Shaping a nanobody against a NIPSNAP domain

How can a flexible loop grip a surface where charged groups, oily side chains and exposed backbone lie side by side? This site on a NIPSNAP domain-containing protein from Alphaproteobacteria posed that problem across helices, strands and loops. Any polar group that a binder covers gives up water and needs a new partner.

Target sequence: MIIDHRTYYTKAARTGDFLSLWERMALPYQMKYLEDFIGMFTCDVGDLSQIVHLWRYENQGERERRRTEMYQDPGWLQYIEELKASELLVKMENKILKPVSFSPMQ

Starting nanobody: EVQLVESGGGLVQAGGFLRLSCELRGSTLSRKAIAWFRQAPGKEREFVAGMSWSTTAAEFVKGRFTISRDNAKSTVYLQMSSLKPEDTAIYFCARMNSRIEARSDRLYAYWGRGTQVTVSS

The predicted pose of the binder on its target:
Amino acid sequence: MIIDHRTYYTKAARTGDFLSLWERMALPYQMKYLEDFIGMFTCDVGDLSQIVHLWRYENQGERERRRTEMYQDPGWLQYIEELKASELLVKMENKILKPVSFSPMQ
Amino acid sequence: EVQLVESGGGLVQAGGFLRLSCELRGSTLSRKAIAWFRQAPGKEREFVAGMSWSTTAAEFVKGRFTISRDNAKSTVYLQMSSLKPEDTAIYFCARMNSRIEARSDRLYAYWGRGTQVTVSS
């Protein structure tokens, strides 16, 4: 099992605009193609521009396969065009995490 | 292709009961959350009951409705009791690619066609 820990950084005071765009245009396709949604979070203390969302997969092969299928969907491509035009994001990053032996999530 | 098929709707008198079934075809129930939603004429679709992948049964609507599942049959049930006219609606089952249910219908990628429940006074 792996976790894709994704962090988006928006322009100052623009996290709400990004969340609105993402919910409207990205959410349906991520829920259609990806494996196991854990949650999506804003940062209340620290870097307030951050949005974190977490996905669980059986392995990296499943993650790559599912994301590749999503990237080919015309609706996802429309989201990407809207995201680019909006200029809401400054930076995106991810970490692929593996559980340690005592983690309750295995 | 994942397909959800509801059954068990119908006409019932107030105070009565019904059991709705949702059969998953083309996939299994394992490790995914399932929920029931309903929509009355002219109303928005609303959450009724849901269960996580790890739960076998749960109660909703002040204990009048119990959601449960049978993984061997790939089927989820909604046991409805003490029915009232305001429970009249089309009932839909839905599956989400997550282990924990949500109340927002926008998170559910797979939907059945729905089954009509009509409660007469």

All structures and binding changes here were predicted by computation, and none was observed in an experiment. Each round made swaps in the template, the best design so far, and compared the result with it. Numbering is sequential along each chain rather than by an antibody scheme, and residues belong to the nanobody unless assigned to the target.

Round 1. I34->M replaced a branched CDR1 residue that had no steady target contact. The predicted binding outlook was negative. The variant could not be placed reliably on the target, and the contacts did not explain why.

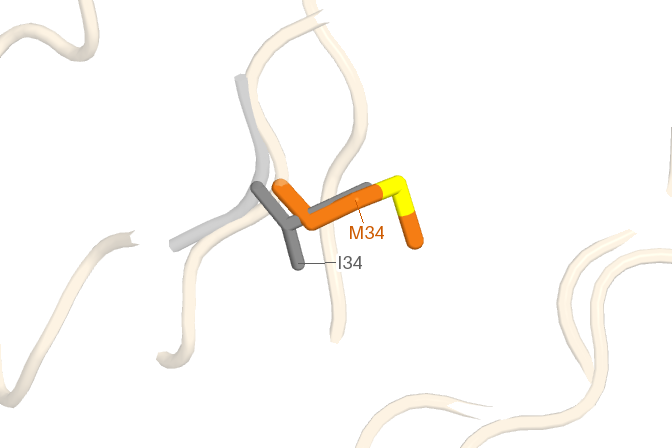
I34->M, with no target residue near enough to draw; close-ups show old side chains in gray, new ones in orange and target residues in blue. In every panel, a dashed line is a polar contact in that particular model; the text follows the consensus of the predictions, so the two can differ.

Round 2. K32->N, N97->L and R99->H changed polar contacts in CDR1 and CDR3. K32 had hydrogen-bonded to the backbone of target E35, and N97 to that of target M31, L34 and F37. R99 had formed a salt bridge with target D36 and lain against target R56. Here the swaps lowered predicted binding, leaving no dependable pose. Leucine's side chain cannot hydrogen-bond and histidine is mostly uncharged, so the polar network may have suffered, though no swap could be singled out.

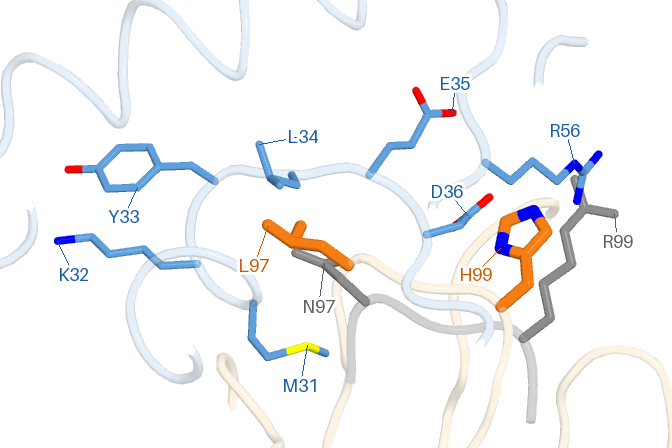
N97->L and R99->H beside target residues M31 to D36 and R56.

Round 3. T56->D in CDR2 came with I100->F and S104->R in CDR3, all at positions without steady target contacts. In this variant, modelled recognition of the target was poorer than in the template. Its placement was uncertain, and the cause could not be traced.

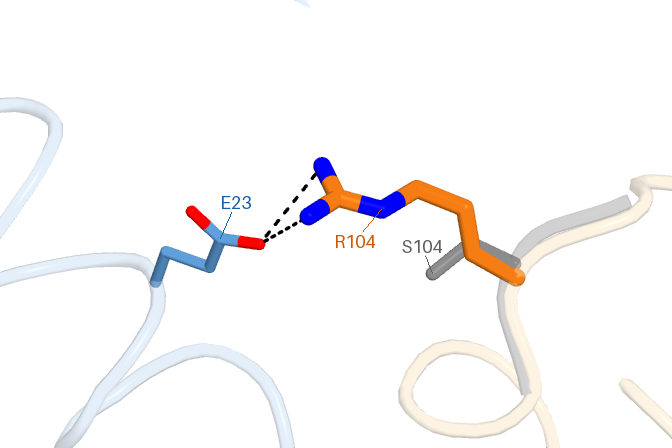
S104->R near target E23.

Round 4. I100->F was paired with A109->I in CDR3. I100 had no regular partner, while A109 rested on target M31. With these swaps going ahead, the template was predicted to be matched as a binder, and it was retained. F100 lay against target D36, I38, R56 and M105, and I109 stayed on target M31. However, K32 and N97 lost hydrogen bonds to the target backbone, which perhaps offset the added packing.

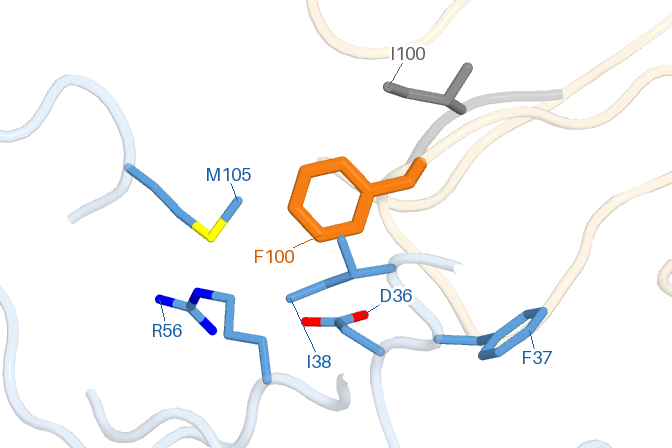
I100->F among target D36, F37, I38, R56 and M105.

Round 5. L107->I altered a CDR3 residue that had packed against target L27. With it in place, predicted binding was weaker than for the template, and no convincing complex emerged. Isoleucine is similarly oily but branches closer to the backbone, so shape probably mattered here.

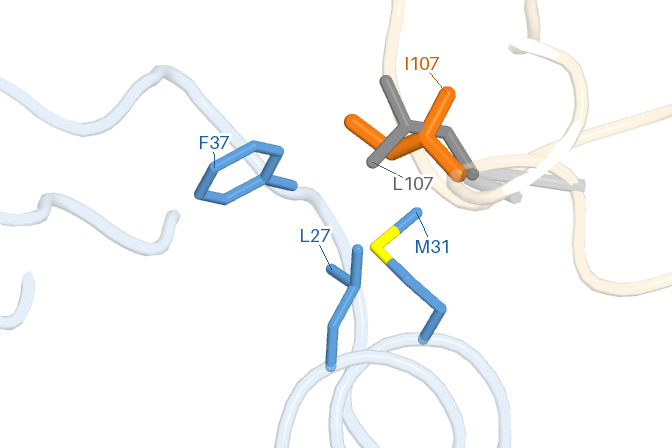
L107->I beside target L27, M31 and F37.

Round 6. S98->G and R106->H both fell in CDR3. S98 had nestled against target F37 and hydrogen-bonded to its backbone, while R106 had formed a salt bridge with target E23. The computed binding outlook was negative, with no trustworthy pose. Glycine lacks the hydroxyl and histidine lacks arginine's reach and dependable charge, so either could have been responsible.

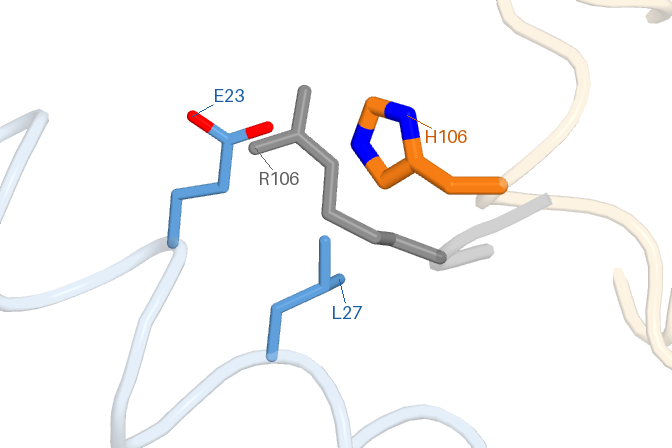
R106->H near target E23 and L27.

Round 7. R31->Y changed a CDR1 residue with no lasting target contact, and S98->T added a methyl group to the serine beside target F37. Here the pair lowered expected binding, and the model could not settle on a complex. Crowding at position 98 was one possible cause, but the swaps were not separated.

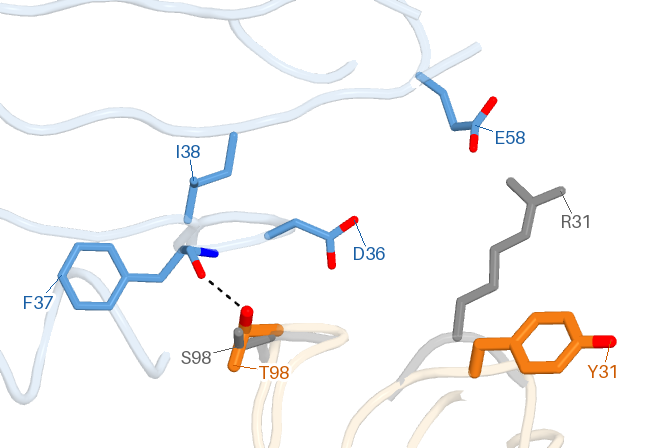
S98->T and R31->Y, with target D36, F37, I38 and E58.

Round 8. I100->F and A109->I returned, joined by A102->G in CDR3. Of the old residues, only A109 had a steady contact, with target M31. In this variant, predicted recognition was improved, and it became the template. F100 covered target D36, F37, I38, R56 and M105, while I109 packed on target M31. Some backbone hydrogen bonds were again lost, but N97 gained one to target K32. The only difference from round 4 was G102, which made no steady contact itself. Its flexibility may have let the loop seat better.

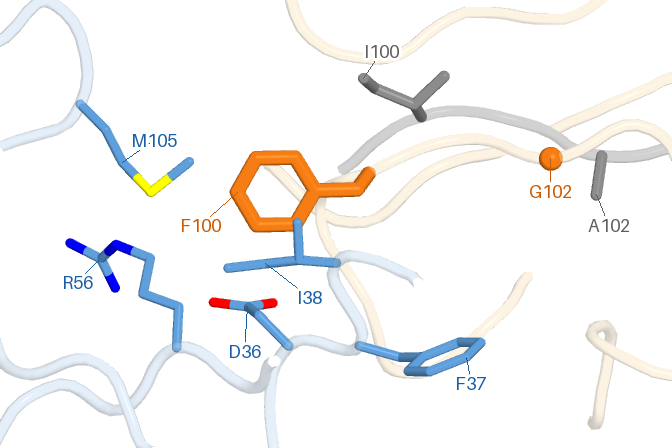
I100->F and A102->G, with target D36, F37, I38, R56 and M105.

Round 9. F100->S removed the ring from that patch, and I109->L reshaped the side chain resting on target M31. With this pair going ahead, the template was predicted to be much the better binder. S100 only grazed target D36, F37 and I38, and the nanobody's K32 lost a salt bridge to target D36. L109 still reached target M31 and added target K32, so losing the ring seemed the likelier cause.

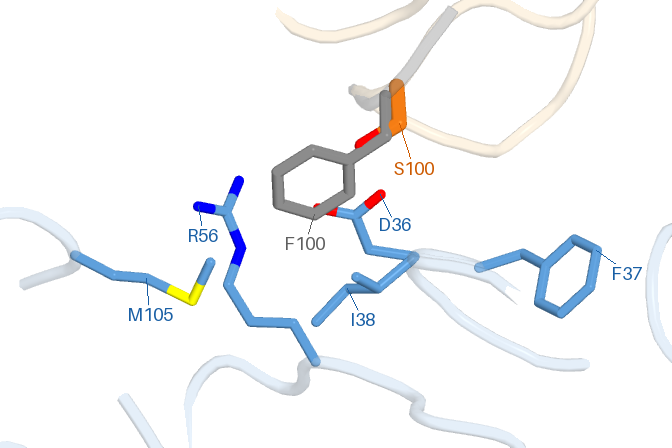
F100->S facing target D36, F37, I38, R56 and M105.

Round 10. E101->L and Y108->F made CDR3 less polar at positions that had no steady target contact. With them in place, predicted binding was stronger, and both entered the template. Neither new residue engaged the target. I109 gained packing on target K32, while M96 slipped off target M31 and F100 off target F37. Removing a negative charge near an acidic site might have helped, but the contacts offered no clear explanation.

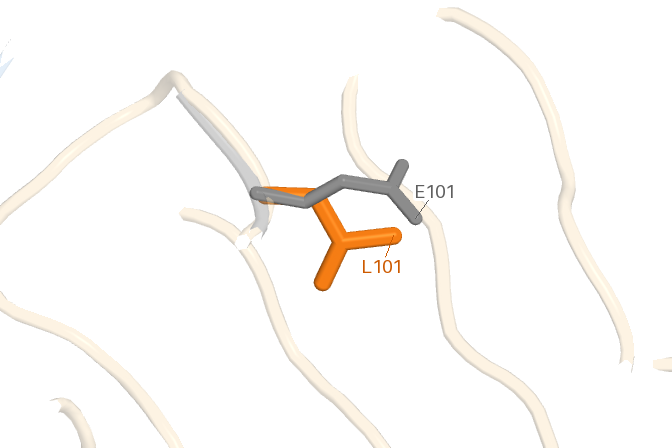
E101->L, with no target residue near enough to draw.

Round 11. N97->T and F100->M were tried together. N97 had hydrogen-bonded to the backbone of target M31, K32 and D36, and F100 had spanned target D36, I38, R56 and M105. The predicted binding outlook was strongly negative. T97 merely brushed the target, M100 kept only target I38, and the salt bridge from K32 to target D36 disappeared. Threonine probably lacked the amide's reach and methionine the ring's broad face, though their shares of the loss were unknown.

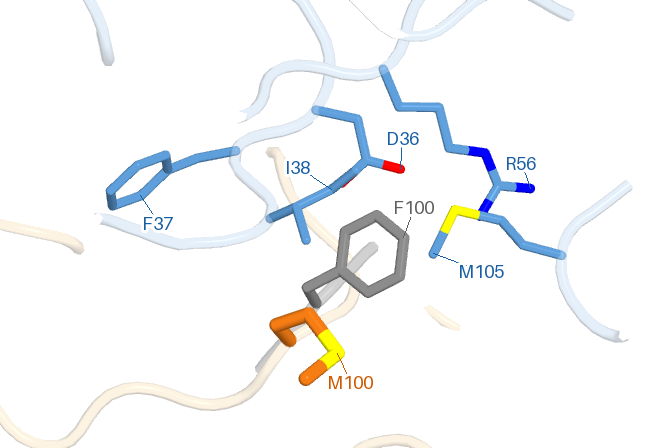
F100->M beside target D36, F37, I38, R56 and M105.

Round 12. S98->G was combined with R99->W. S98 had contacted target D36 and F37, while R99 had formed salt bridges with target D36 and E58 despite the like charge of nearby target R56. Here the swaps sharply lowered computed binding. G98 hardly met the target, and W99 packed on target R56 and M105 without replacing the salt bridges. F100 also lost hold of target D36 and R56. The new aromatic packing apparently could not repay these combined losses.

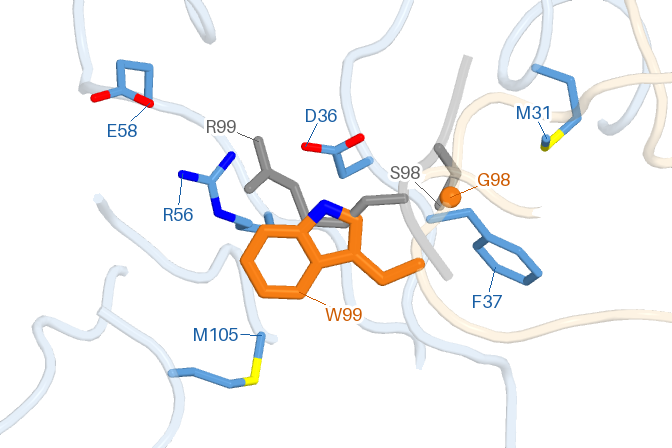
R99->W and S98->G, with target M31, D36, F37, R56, E58 and M105.

Round 13. S98->D alone replaced the serine that sat against target D36 and hydrogen-bonded to the backbone of target F37. In this variant, predicted recognition was far poorer than in the template, and no credible pose was found. A carboxylate would probably be repelled by target E35 and D36, and unlike a hydroxyl it cannot donate a hydrogen bond.

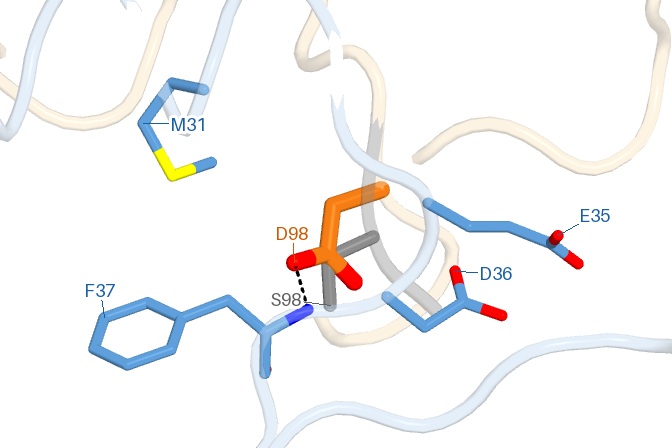
S98->D near target M31, E35, D36 and F37.

Round 14. W53->S shrank a bulky CDR2 residue that had no steady target contact. With this swap going ahead, the template was predicted to be outperformed, so S53 was carried forward. The serine also stayed clear of the target, and no contact change accounted for the gain. The effect was presumably indirect.

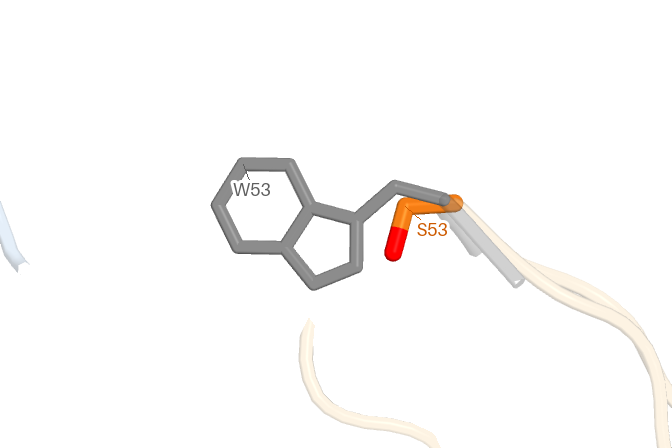
W53->S, with no target residue near enough to draw.

Round 15. I34->M in CDR1 was joined by S104->R and D105->E in CDR3, where none of the old residues had a regular target partner. With these in place, expected binding was about the same, and the template stood. R104 only skimmed target E23, while M34 and E105 remained out of contact. The contrast with round 1 suggested that the cost of M34 depended on the surrounding sequence.

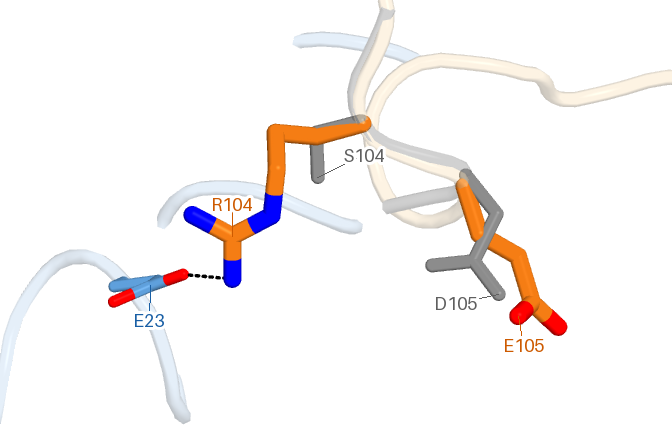
S104->R and D105->E near target E23.

Round 16. F100->L was paired with S104->R. F100 was by then covering target D36, F37, I38, R56 and M105, while S104 had no steady contact. The modelled binding outlook was strongly negative. R104 formed a salt bridge with target E23, but L100 retained only target I38, and K32 lost its salt bridge to target D36. Since R104 had been tolerated in round 15, the missing ring was the likelier cause.

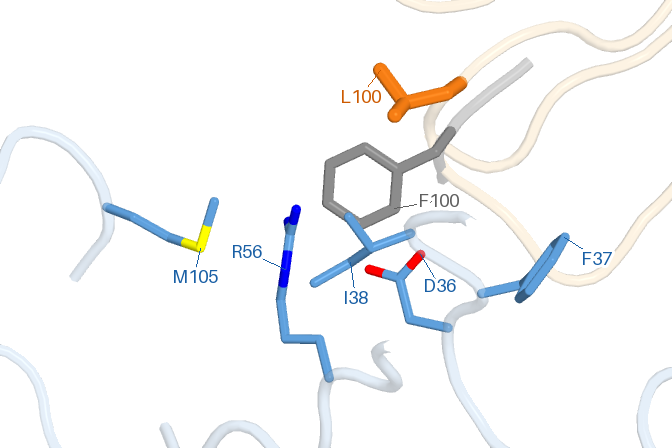
F100->L beside target D36, F37, I38, R56 and M105.

The best design was the template from round 14, carrying W53->S, I100->F, E101->L, A102->G, Y108->F and A109->I. It was predicted to bind far better than the start, with a confidently modelled interface.

Final nanobody: EVQLVESGGGLVQAGGFLRLSCELRGSTLSRKAIAWFRQAPGKEREFVAGMSSSTTAAEFVKGRFTISRDNAKSTVYLQMSSLKPEDTAIYFCARMNSRFLGRSDRLFIYWGRGTQVTVSS

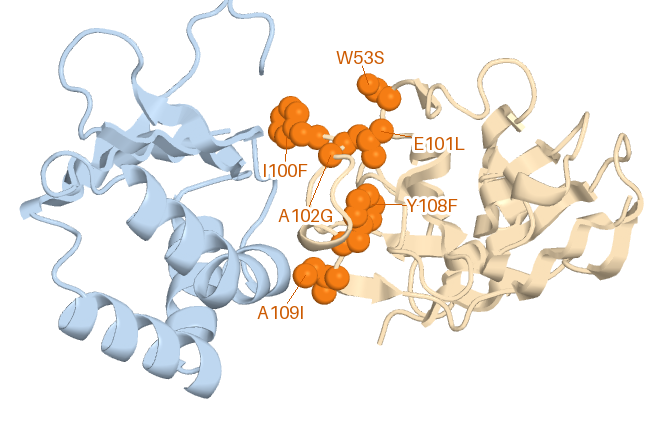
The final complex, with the target in pale blue, the nanobody in pale orange and side chains that differ from the start as orange spheres.

For this target, the predictions favored an interface carried mainly by CDR3. They favored an amide at N97 and a small hydroxyl at S98 to meet the target backbone, and an aromatic ring at F100 to span the patch around target I38, R56 and M105. Positive side chains met the target's acids: K32 of CDR1 paired with target E35 and D36, R99 with target D36 and E58, and R106 with target E23. L107 and I109 supplied oily packing around target M31. Away from the interface, the predictions favored S53, G102 alongside F100 and I109, and L101 together with F108.

The clearest swaps to avoid were aspartate at 98 and isoleucine at 107, each of which lowered predicted binding on its own, as did methionine at 34 in the starting design. Variants that gave up the ring at 100, the amide at 97 or the positive charges also fared worse, although always in combination with other swaps.